# Mutating a minibinder against an AraC/XylS-type helix-turn-helix protein

The starting design is a 64-residue minibinder that lays its second and third helices against an HTH araC/xylS-type domain-containing protein from Hyphomicrobiales.

Target sequence: MRAVRLPSSQAVHAVIVASLRHGDATLDSTARALKISARTLQRHLGRMGTSHSEMLAKARLHIACRLLVDSSKRLSDIAKFLGYTNASSFSRAFVRLMKVQPVIYRRQQLARKHGQARHRRPCAIDR

Starting binder: QESPAARAFRRAYKQFDPEAQRILRKMVRRMRAEPGGASSEEAELLLLILISNFADYVQEEQQQ

Computed backbone of the complex, before any changes:
């Protein structure tokens, strides 16, 4: 009997990130891209101590922080890129995790880049 | 001349496992093939952001 080959955590992460731009980073679409069932993917992620929704939220947050600082994209465009319904939904999710409004975060980080001899802080989910 | 984003991609990419590398190559090809998609400058920015995300992900995994 042949064992079912399970994807690496990096492979799952890559599929989620690759799917964001098209608005279809779902459990089902991720499982389909990895050629396993959604149930199998869900169990596999659970054994690794995570979930599809957790991995998606972390990827969205990290990429959001980079787009806010390294681009001049409008919040609505960032929300669309990350698969949020609108800028309000994006902002609410961002504030929940970062404890600061996206516009303020952008302003603070850009001020650090332009005028100070201090190292840039990376985006962190847990503060 | 190779852009800073392309150079950073080449260095970080080698740290990912082979399955992730394959998925990333496919993603890059699709981004470049999309009609009316990202401009060359926008595509480079997105690539740099995605590389940074993966590098951080691998680093976090190794620290656990």
């Amino acid at each position: 009997m042949r064992a079912v080959r399970l994807p690496s955590s990096q492979a799952v992460h890559a599929v989620i990130v690759a799917s964001l731009r098209h608005g279809d980073a779902t459990l089902d679409s991720t499982a389909r891209a990895l050629k396993i069932s959604a149930r199998t993917l869900q169990r596999h992620l659970g054994r690794m101590g995570t979930s599809h929704s957790e991995m998606l939220a972390k990827a969205r947050l990290h990429i959001a922080c980079r787009l806010l600082v390294d681009s001049s994209k409008r919040l609505s465009d960032i929300a669309k890129f990350l698969g949020y319904t609108n800028a309000s939904s994006f902002s609410r999710a961002f504030v929940r995790l970062m404890k600061v409004q996206p516009v303020i975060y952008r302003r603070q980080q850009l001020a650090r880049k332009h005028g100070q001899a201090r190292h840039r802080r990376p985006c962190a989910i847990d503060r | 001349q190779e852009s800073p984003a392309a150079r950073a991609f080449r260095r970080a990419y080698k740290q990912f496992d082979p399955e992730a590398q394959r998925i990333l190559r496919k993603m890059v090809r699709r981004m470049r093939a999309e009609p009316g998609g990202a401009s060359s400058e926008e595509a480079e920015l997105l690539l740099l952001i995605l590389i940074s995300n993966f590098a951080d992900y691998v680093q976090e995994e190794q620290q656990q």

The binder's second helix rests on target Ala11, Ala14, Val15 and Ala18, while its third reaches from target Ser9 across Ile63 to Lys73. Two binder loops add polar contacts. All structures and binding effects here are computed predictions, not laboratory measurements.

Each mutant is made from, and compared with, the template, meaning the best design so far. Only an improvement replaces it.

## I49R

Binder Ile49, in the third helix, lies against target Ile63, Arg66 and Leu67. What does arginine do here?

It is expected to reduce affinity sharply, and no reliable binding pose emerges. A positive charge is probably unwelcome among hydrophobic side chains and beside the target's own arginine.

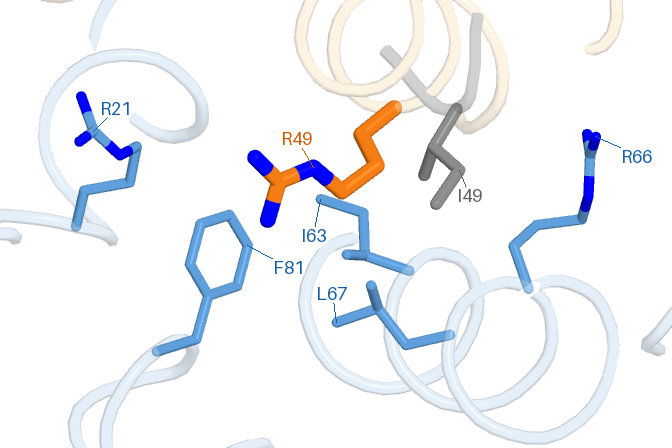
I49R overlaid on the template's pose, with the old side chain gray, the new one orange, and target Arg21, Ile63, Arg66, Leu67 and Phe81 blue. In every panel, a dashed line is a polar contact in that particular model; the text goes by what most predictions agree on, which may be fewer bonds.

## L50F

Next door, binder Leu50 touches target Val17 and Ile63. How does a larger, aromatic side chain fare?

Predicted binding is about the same. Phenylalanine keeps both contacts and also reaches target Arg21 and Phe81, so the site seems to accommodate extra bulk without rewarding it.

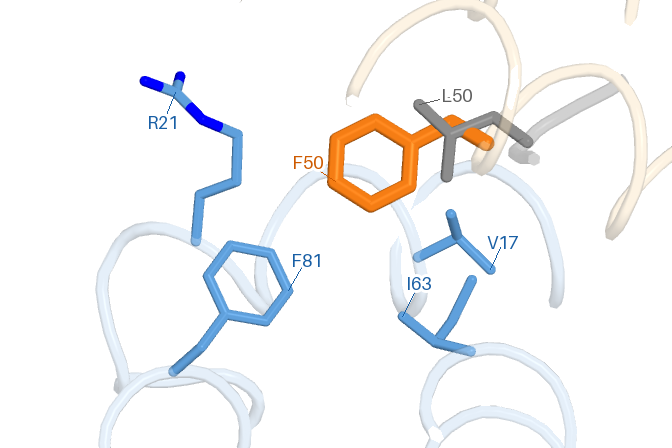
L50F with target Val17, Arg21, Ile63 and Phe81.

## E19P

Early in the second helix, binder Glu19 rests against target Pro7 and Ala11. What if it becomes proline?

The mutant is a far poorer predicted binder and cannot be placed with confidence. Proline lacks a backbone NH and restricts the chain, so adding one directly after binder Pro18 may distort the start of the helix.

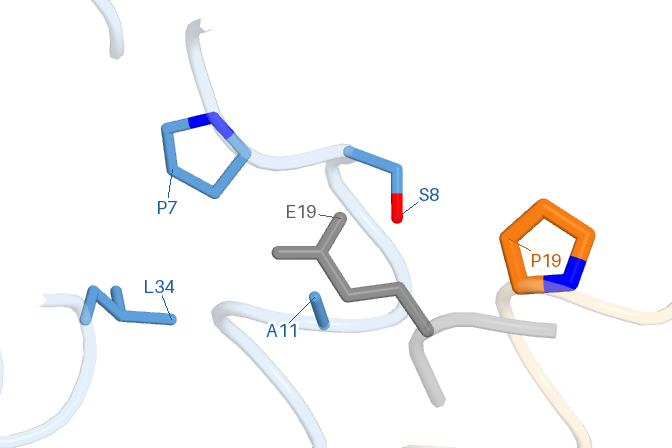
E19P overlaid on the template's pose, with target Pro7, Ser8, Ala11 and Leu34.

## I23N

One turn along, binder Ile23 covers target Ala11, Ala14 and Val15. What follows from substituting asparagine?

Predicted binding is much worse, with no dependable pose. These nonpolar side chains offer an amide no hydrogen-bond partner, so hydrophobic contact is probably lost for nothing in return.

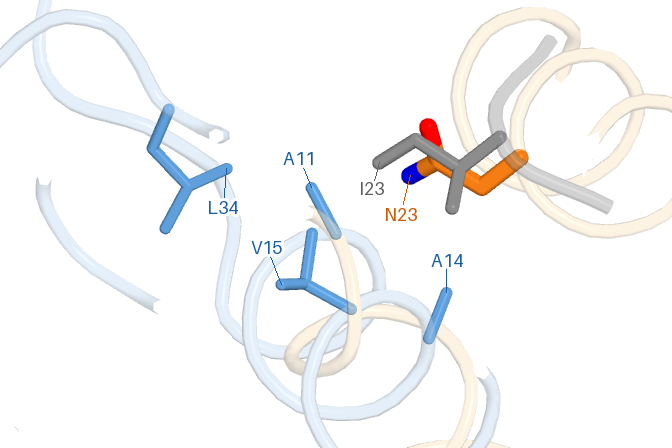
I23N overlaid on the template's pose, with target Ala11, Ala14, Val15 and Leu34.

## Y57Q

Binder Tyr57, in the third helix, contacts target Ser9, Gln10, His13 and Met55 and hydrogen-bonds to the Ser9 backbone. How does glutamine compare?

A large loss of affinity is expected, and the pose becomes uncertain. Glutamine can form hydrogen bonds, but it likely cannot replace the broad surface of the ring.

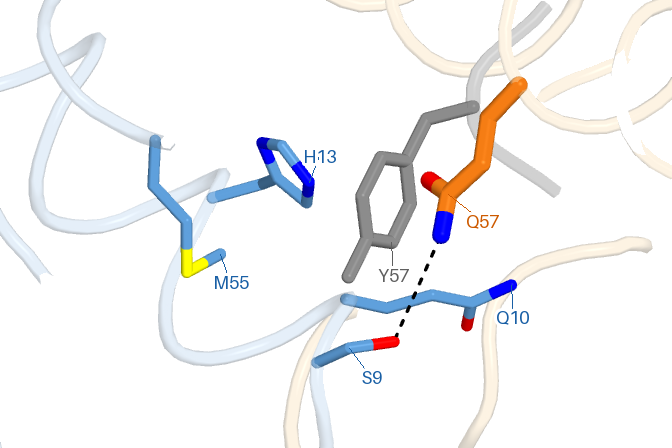
Y57Q with target Ser9, Gln10, His13 and Met55.

## E34D

From the loop between the two contacting helices, binder Glu34 forms a salt bridge with target Arg21 and a hydrogen bond with target His22. What happens when it is shortened to aspartate?

This mutant is predicted to bind far better and becomes the template. A backbone hydrogen bond with Arg21 replaces both interactions. Elsewhere, binder Met27 gains contact with target Val17, while binder Glu19 loses target Pro7 and binder Ser52 loses its hydrogen bond to target Arg66. These contacts do not explain the gain; aspartate may suit the loop's shape better.

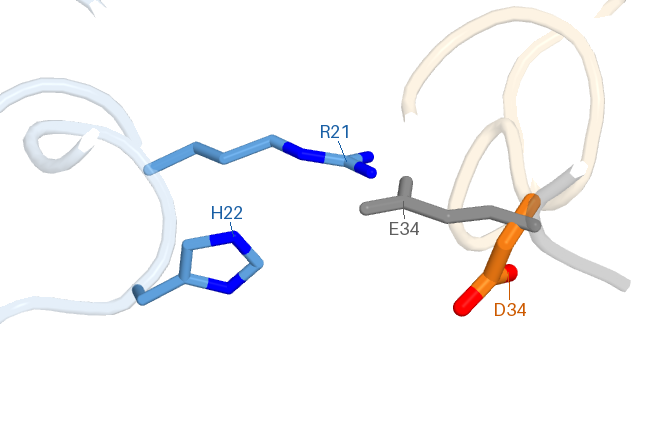
E34D with target Arg21 and His22.

## D17E

In the loop before the second helix, binder Asp17 hydrogen-bonds to target Ser8 and meets target Gln10, partly through a backbone hydrogen bond. What does one more methylene do?

It is expected to reduce affinity greatly, leaving no trustworthy pose. The charge is unchanged, which suggests that this loop depends on aspartate's shorter reach.

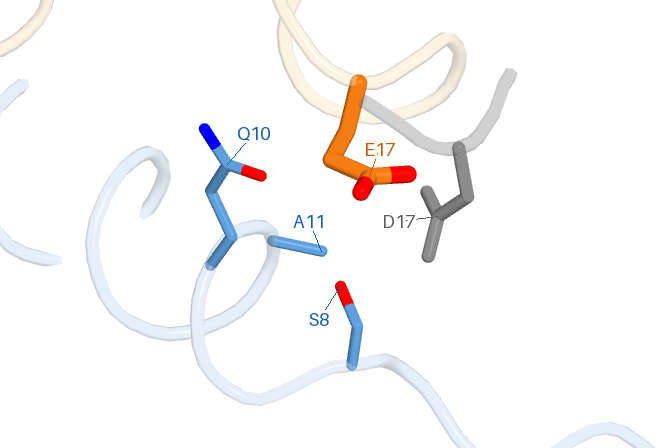
D17E with target Ser8, Gln10 and Ala11.

## Q59R

Binder Gln59, late in the third helix, has no lasting contact with the target. What is the effect of arginine?

The result is a better predicted binder, and Q59R is carried forward. Arg59 makes no consistent target contact either, so any benefit is presumably indirect, perhaps through helix stability.

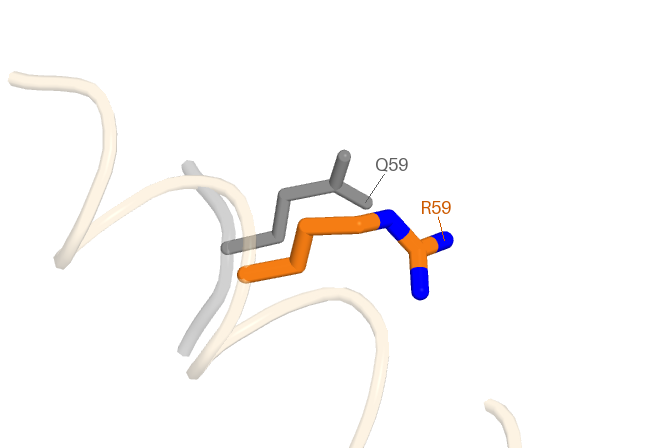
Q59R, with no target residue near enough to draw.

## N53A

Midway along the third helix, binder Asn53 hydrogen-bonds to target His13 and touches target Ile63. What if it is trimmed to alanine?

Expected affinity hardly moves, and the template keeps asparagine. Ala53 touches target His62 and Ile63 without hydrogen bonds. Nearby contacts shift: binder Tyr57 loses packing against target Ser9 and Gln10, and binder Arg59 approaches the like-charged target Arg66. The amide appears dispensable.

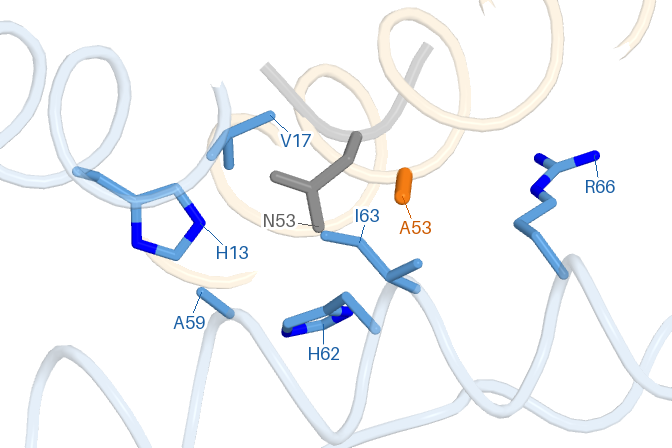
N53A with target His13, Val17, Ala59, His62, Ile63 and Arg66.

## M31F/F54L

Binder Met31, in the second helix, leans on target Arg21, and binder Phe54, in the third, meets target Gln10, His13 and Ala14. How do phenylalanine at 31 and leucine at 54 perform together?

The pair is expected to enhance affinity, and both join the template. Phe31 still meets Arg21, while Leu54 touches target His13, Ala14 and Val17. Binder Leu24, Met27 and Leu50 lose contact with target Ala14, Val17 and Ile63, respectively. A ring may suit the arginine, or leucine may fit its site better, but neither mutation is tested alone.

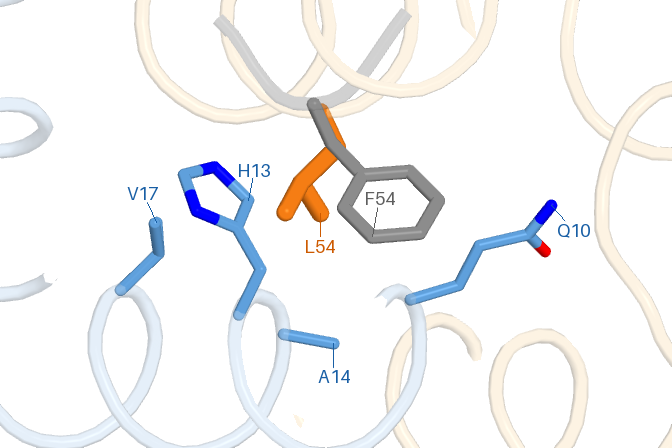
F54L with target Gln10, His13, Ala14 and Val17.

## D34E

Binder Asp34 has a backbone hydrogen bond with target Arg21. What does restoring glutamate do in this template?

The mutant is predicted to bind worse, although that bond persists. This agrees with the earlier inference that the loop prefers the shorter side chain.

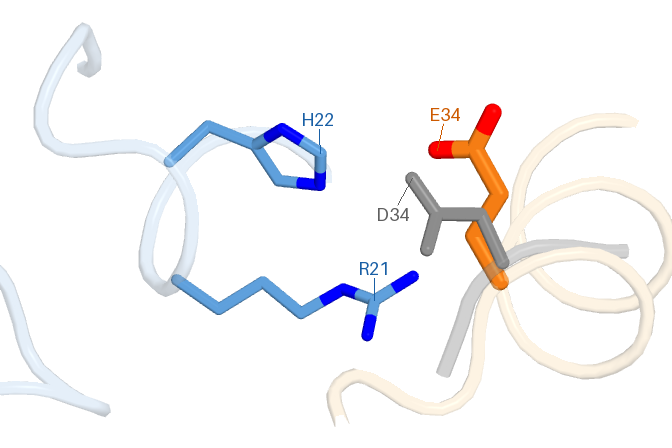
D34E with target Arg21 and His22.

## R32A

Near the end of the second helix, binder Arg32 has no regular partner on the target. How does alanine fare?

Predicted affinity falls. Ala32 also lacks a partner, so target contacts offer no explanation. Arginine may help through overall charge or interactions within the binder.

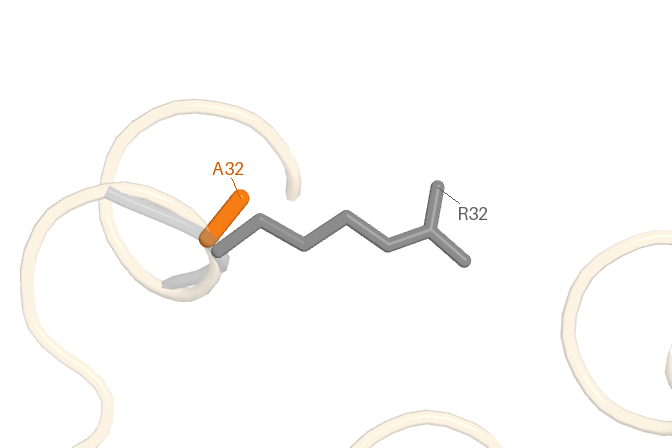
R32A, with no target residue near enough to draw.

## E19Q

Binder Glu19 again touches target Pro7 and Ala11 in this template. What happens when glutamine removes its charge?

Predicted binding is essentially unchanged. Gln19 keeps both contacts and adds a hydrogen bond to the backbone of target Ser8. The earlier proline penalty therefore probably reflects backbone geometry more than lost charge.

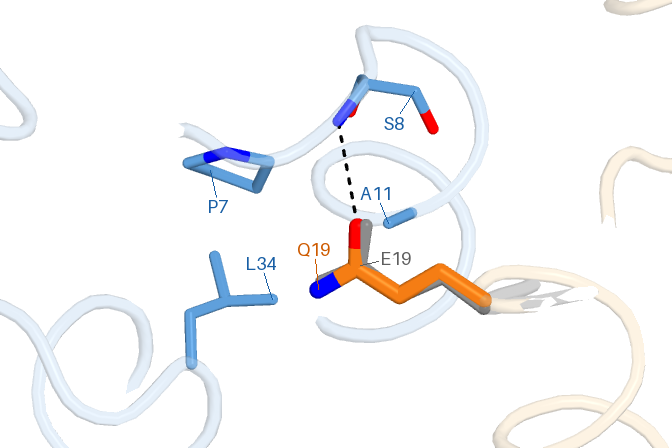
E19Q with target Pro7, Ser8, Ala11 and Leu34.

## I49R in the current template

Binder Ile49 still sits against target Ile63, Arg66 and Leu67. How does arginine behave now that other positions have changed?

Once more it gives a far poorer predicted binder. Arg49 retains only Leu67, and binder Leu45 loses target Ser71. The patch seems to need a hydrophobic partner in either background.

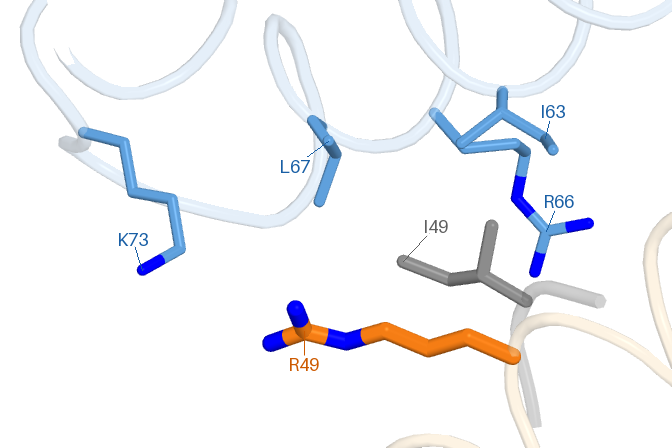
I49R with target Ile63, Arg66, Leu67 and Lys73.

## L50E/N53A

Binder Leu50 now touches target Val17 and Phe81, while binder Asn53 engages target His13 and Ile63. What comes of pairing glutamate at 50 with alanine at 53?

Together they are expected to reduce affinity. Glu50 keeps Val17, loses Phe81 and forms a salt bridge with target Arg21, while Ala53 touches target His62 and Ile63. Binder Asp56 gains a salt bridge with target Arg66, but binder Asp34 loses its bond to Arg21. Since N53A was neutral in an earlier template, the charge at 50 is the likelier cause.

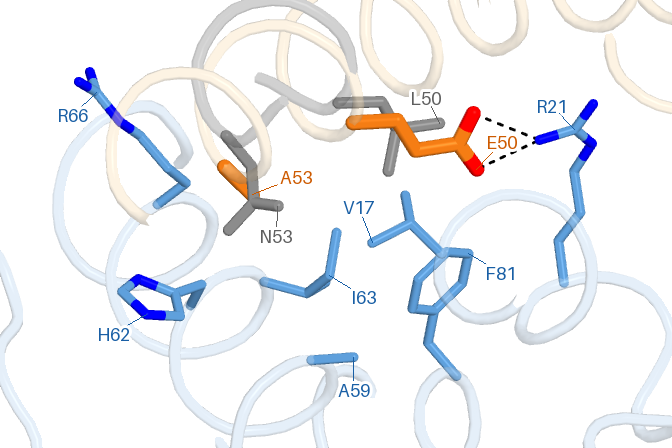
L50E/N53A with target residues including Val17, Arg21, His62, Ile63 and Phe81.

## D34E/V58N

Binder Asp34 bonds with target Arg21, and binder Val58, in the third helix, rests against target Gln10. What if they become glutamate and asparagine?

The double mutant is predicted to bind far worse. Glu34 forms a salt bridge with Arg21 and Asn58 hydrogen-bonds to Gln10, but Gln10 loses its packing against binder Asp17 and its hydrogen bond with binder Glu61. D34E alone costs less, suggesting that asparagine adds harm by disturbing this network.

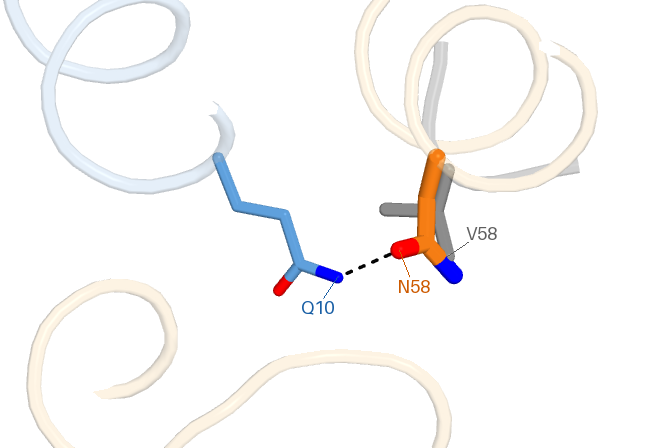
V58N with target Gln10.

## E42Q

Early in the third helix, binder Glu42 lies against target Lys73 and forms a salt bridge with it. How does the neutral amide compare?

It makes a poorer predicted binder. Gln42 holds no persistent target contact, so charge attraction probably anchors this edge.

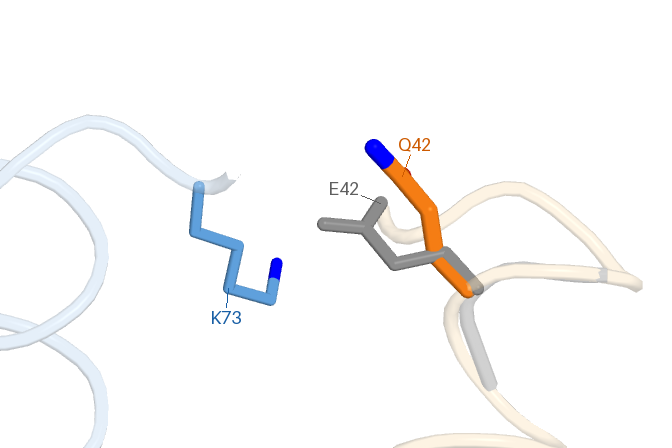
E42Q with target Lys73.

## The resulting design

The best design carries M31F/E34D/F54L/Q59R. It is predicted to bind far better than the start, with a confidently modelled interface.

Final binder: QESPAARAFRRAYKQFDPEAQRILRKMVRRFRADPGGASSEEAELLLLILISNLADYVREEQQQ

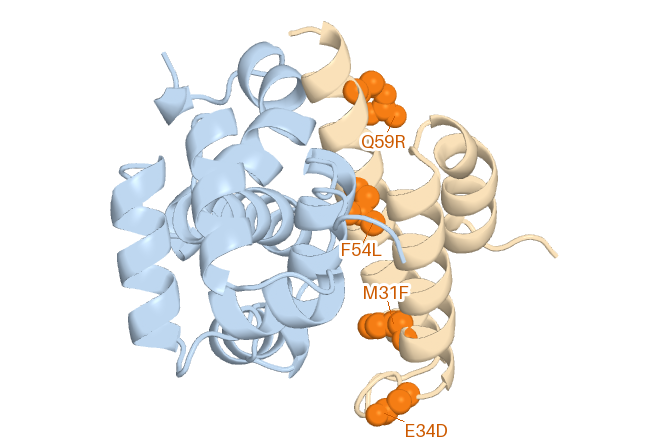
The final complex, with the target pale blue, the binder pale orange and the mutated side chains as orange spheres.

## What does this target want from a binder?

The predictions favor hydrophobic binder side chains at the center: Ile23 over target Ala11, Ala14 and Val15, Ile49 against target Ile63 and Leu67, and leucine or phenylalanine at 50. Around target Gln10, they favor the binder's aromatic Tyr57, short Asp17 and probably nonpolar Val58.

Elsewhere on the binder, they prefer Asp34 near target Arg21, acidic Glu42 opposite target Lys73, and Phe31 with Leu54 as a pair. Binder Arg32 and Arg59 are favored despite lacking steady contacts, while position 19 tolerates glutamine and 53 tolerates alanine.

They disfavor polar or charged replacements at binder positions 23, 49, 57 and probably 50, proline at 19, and longer acids at 17 and 34. An added salt bridge or hydrogen bond does not by itself mean better predicted binding.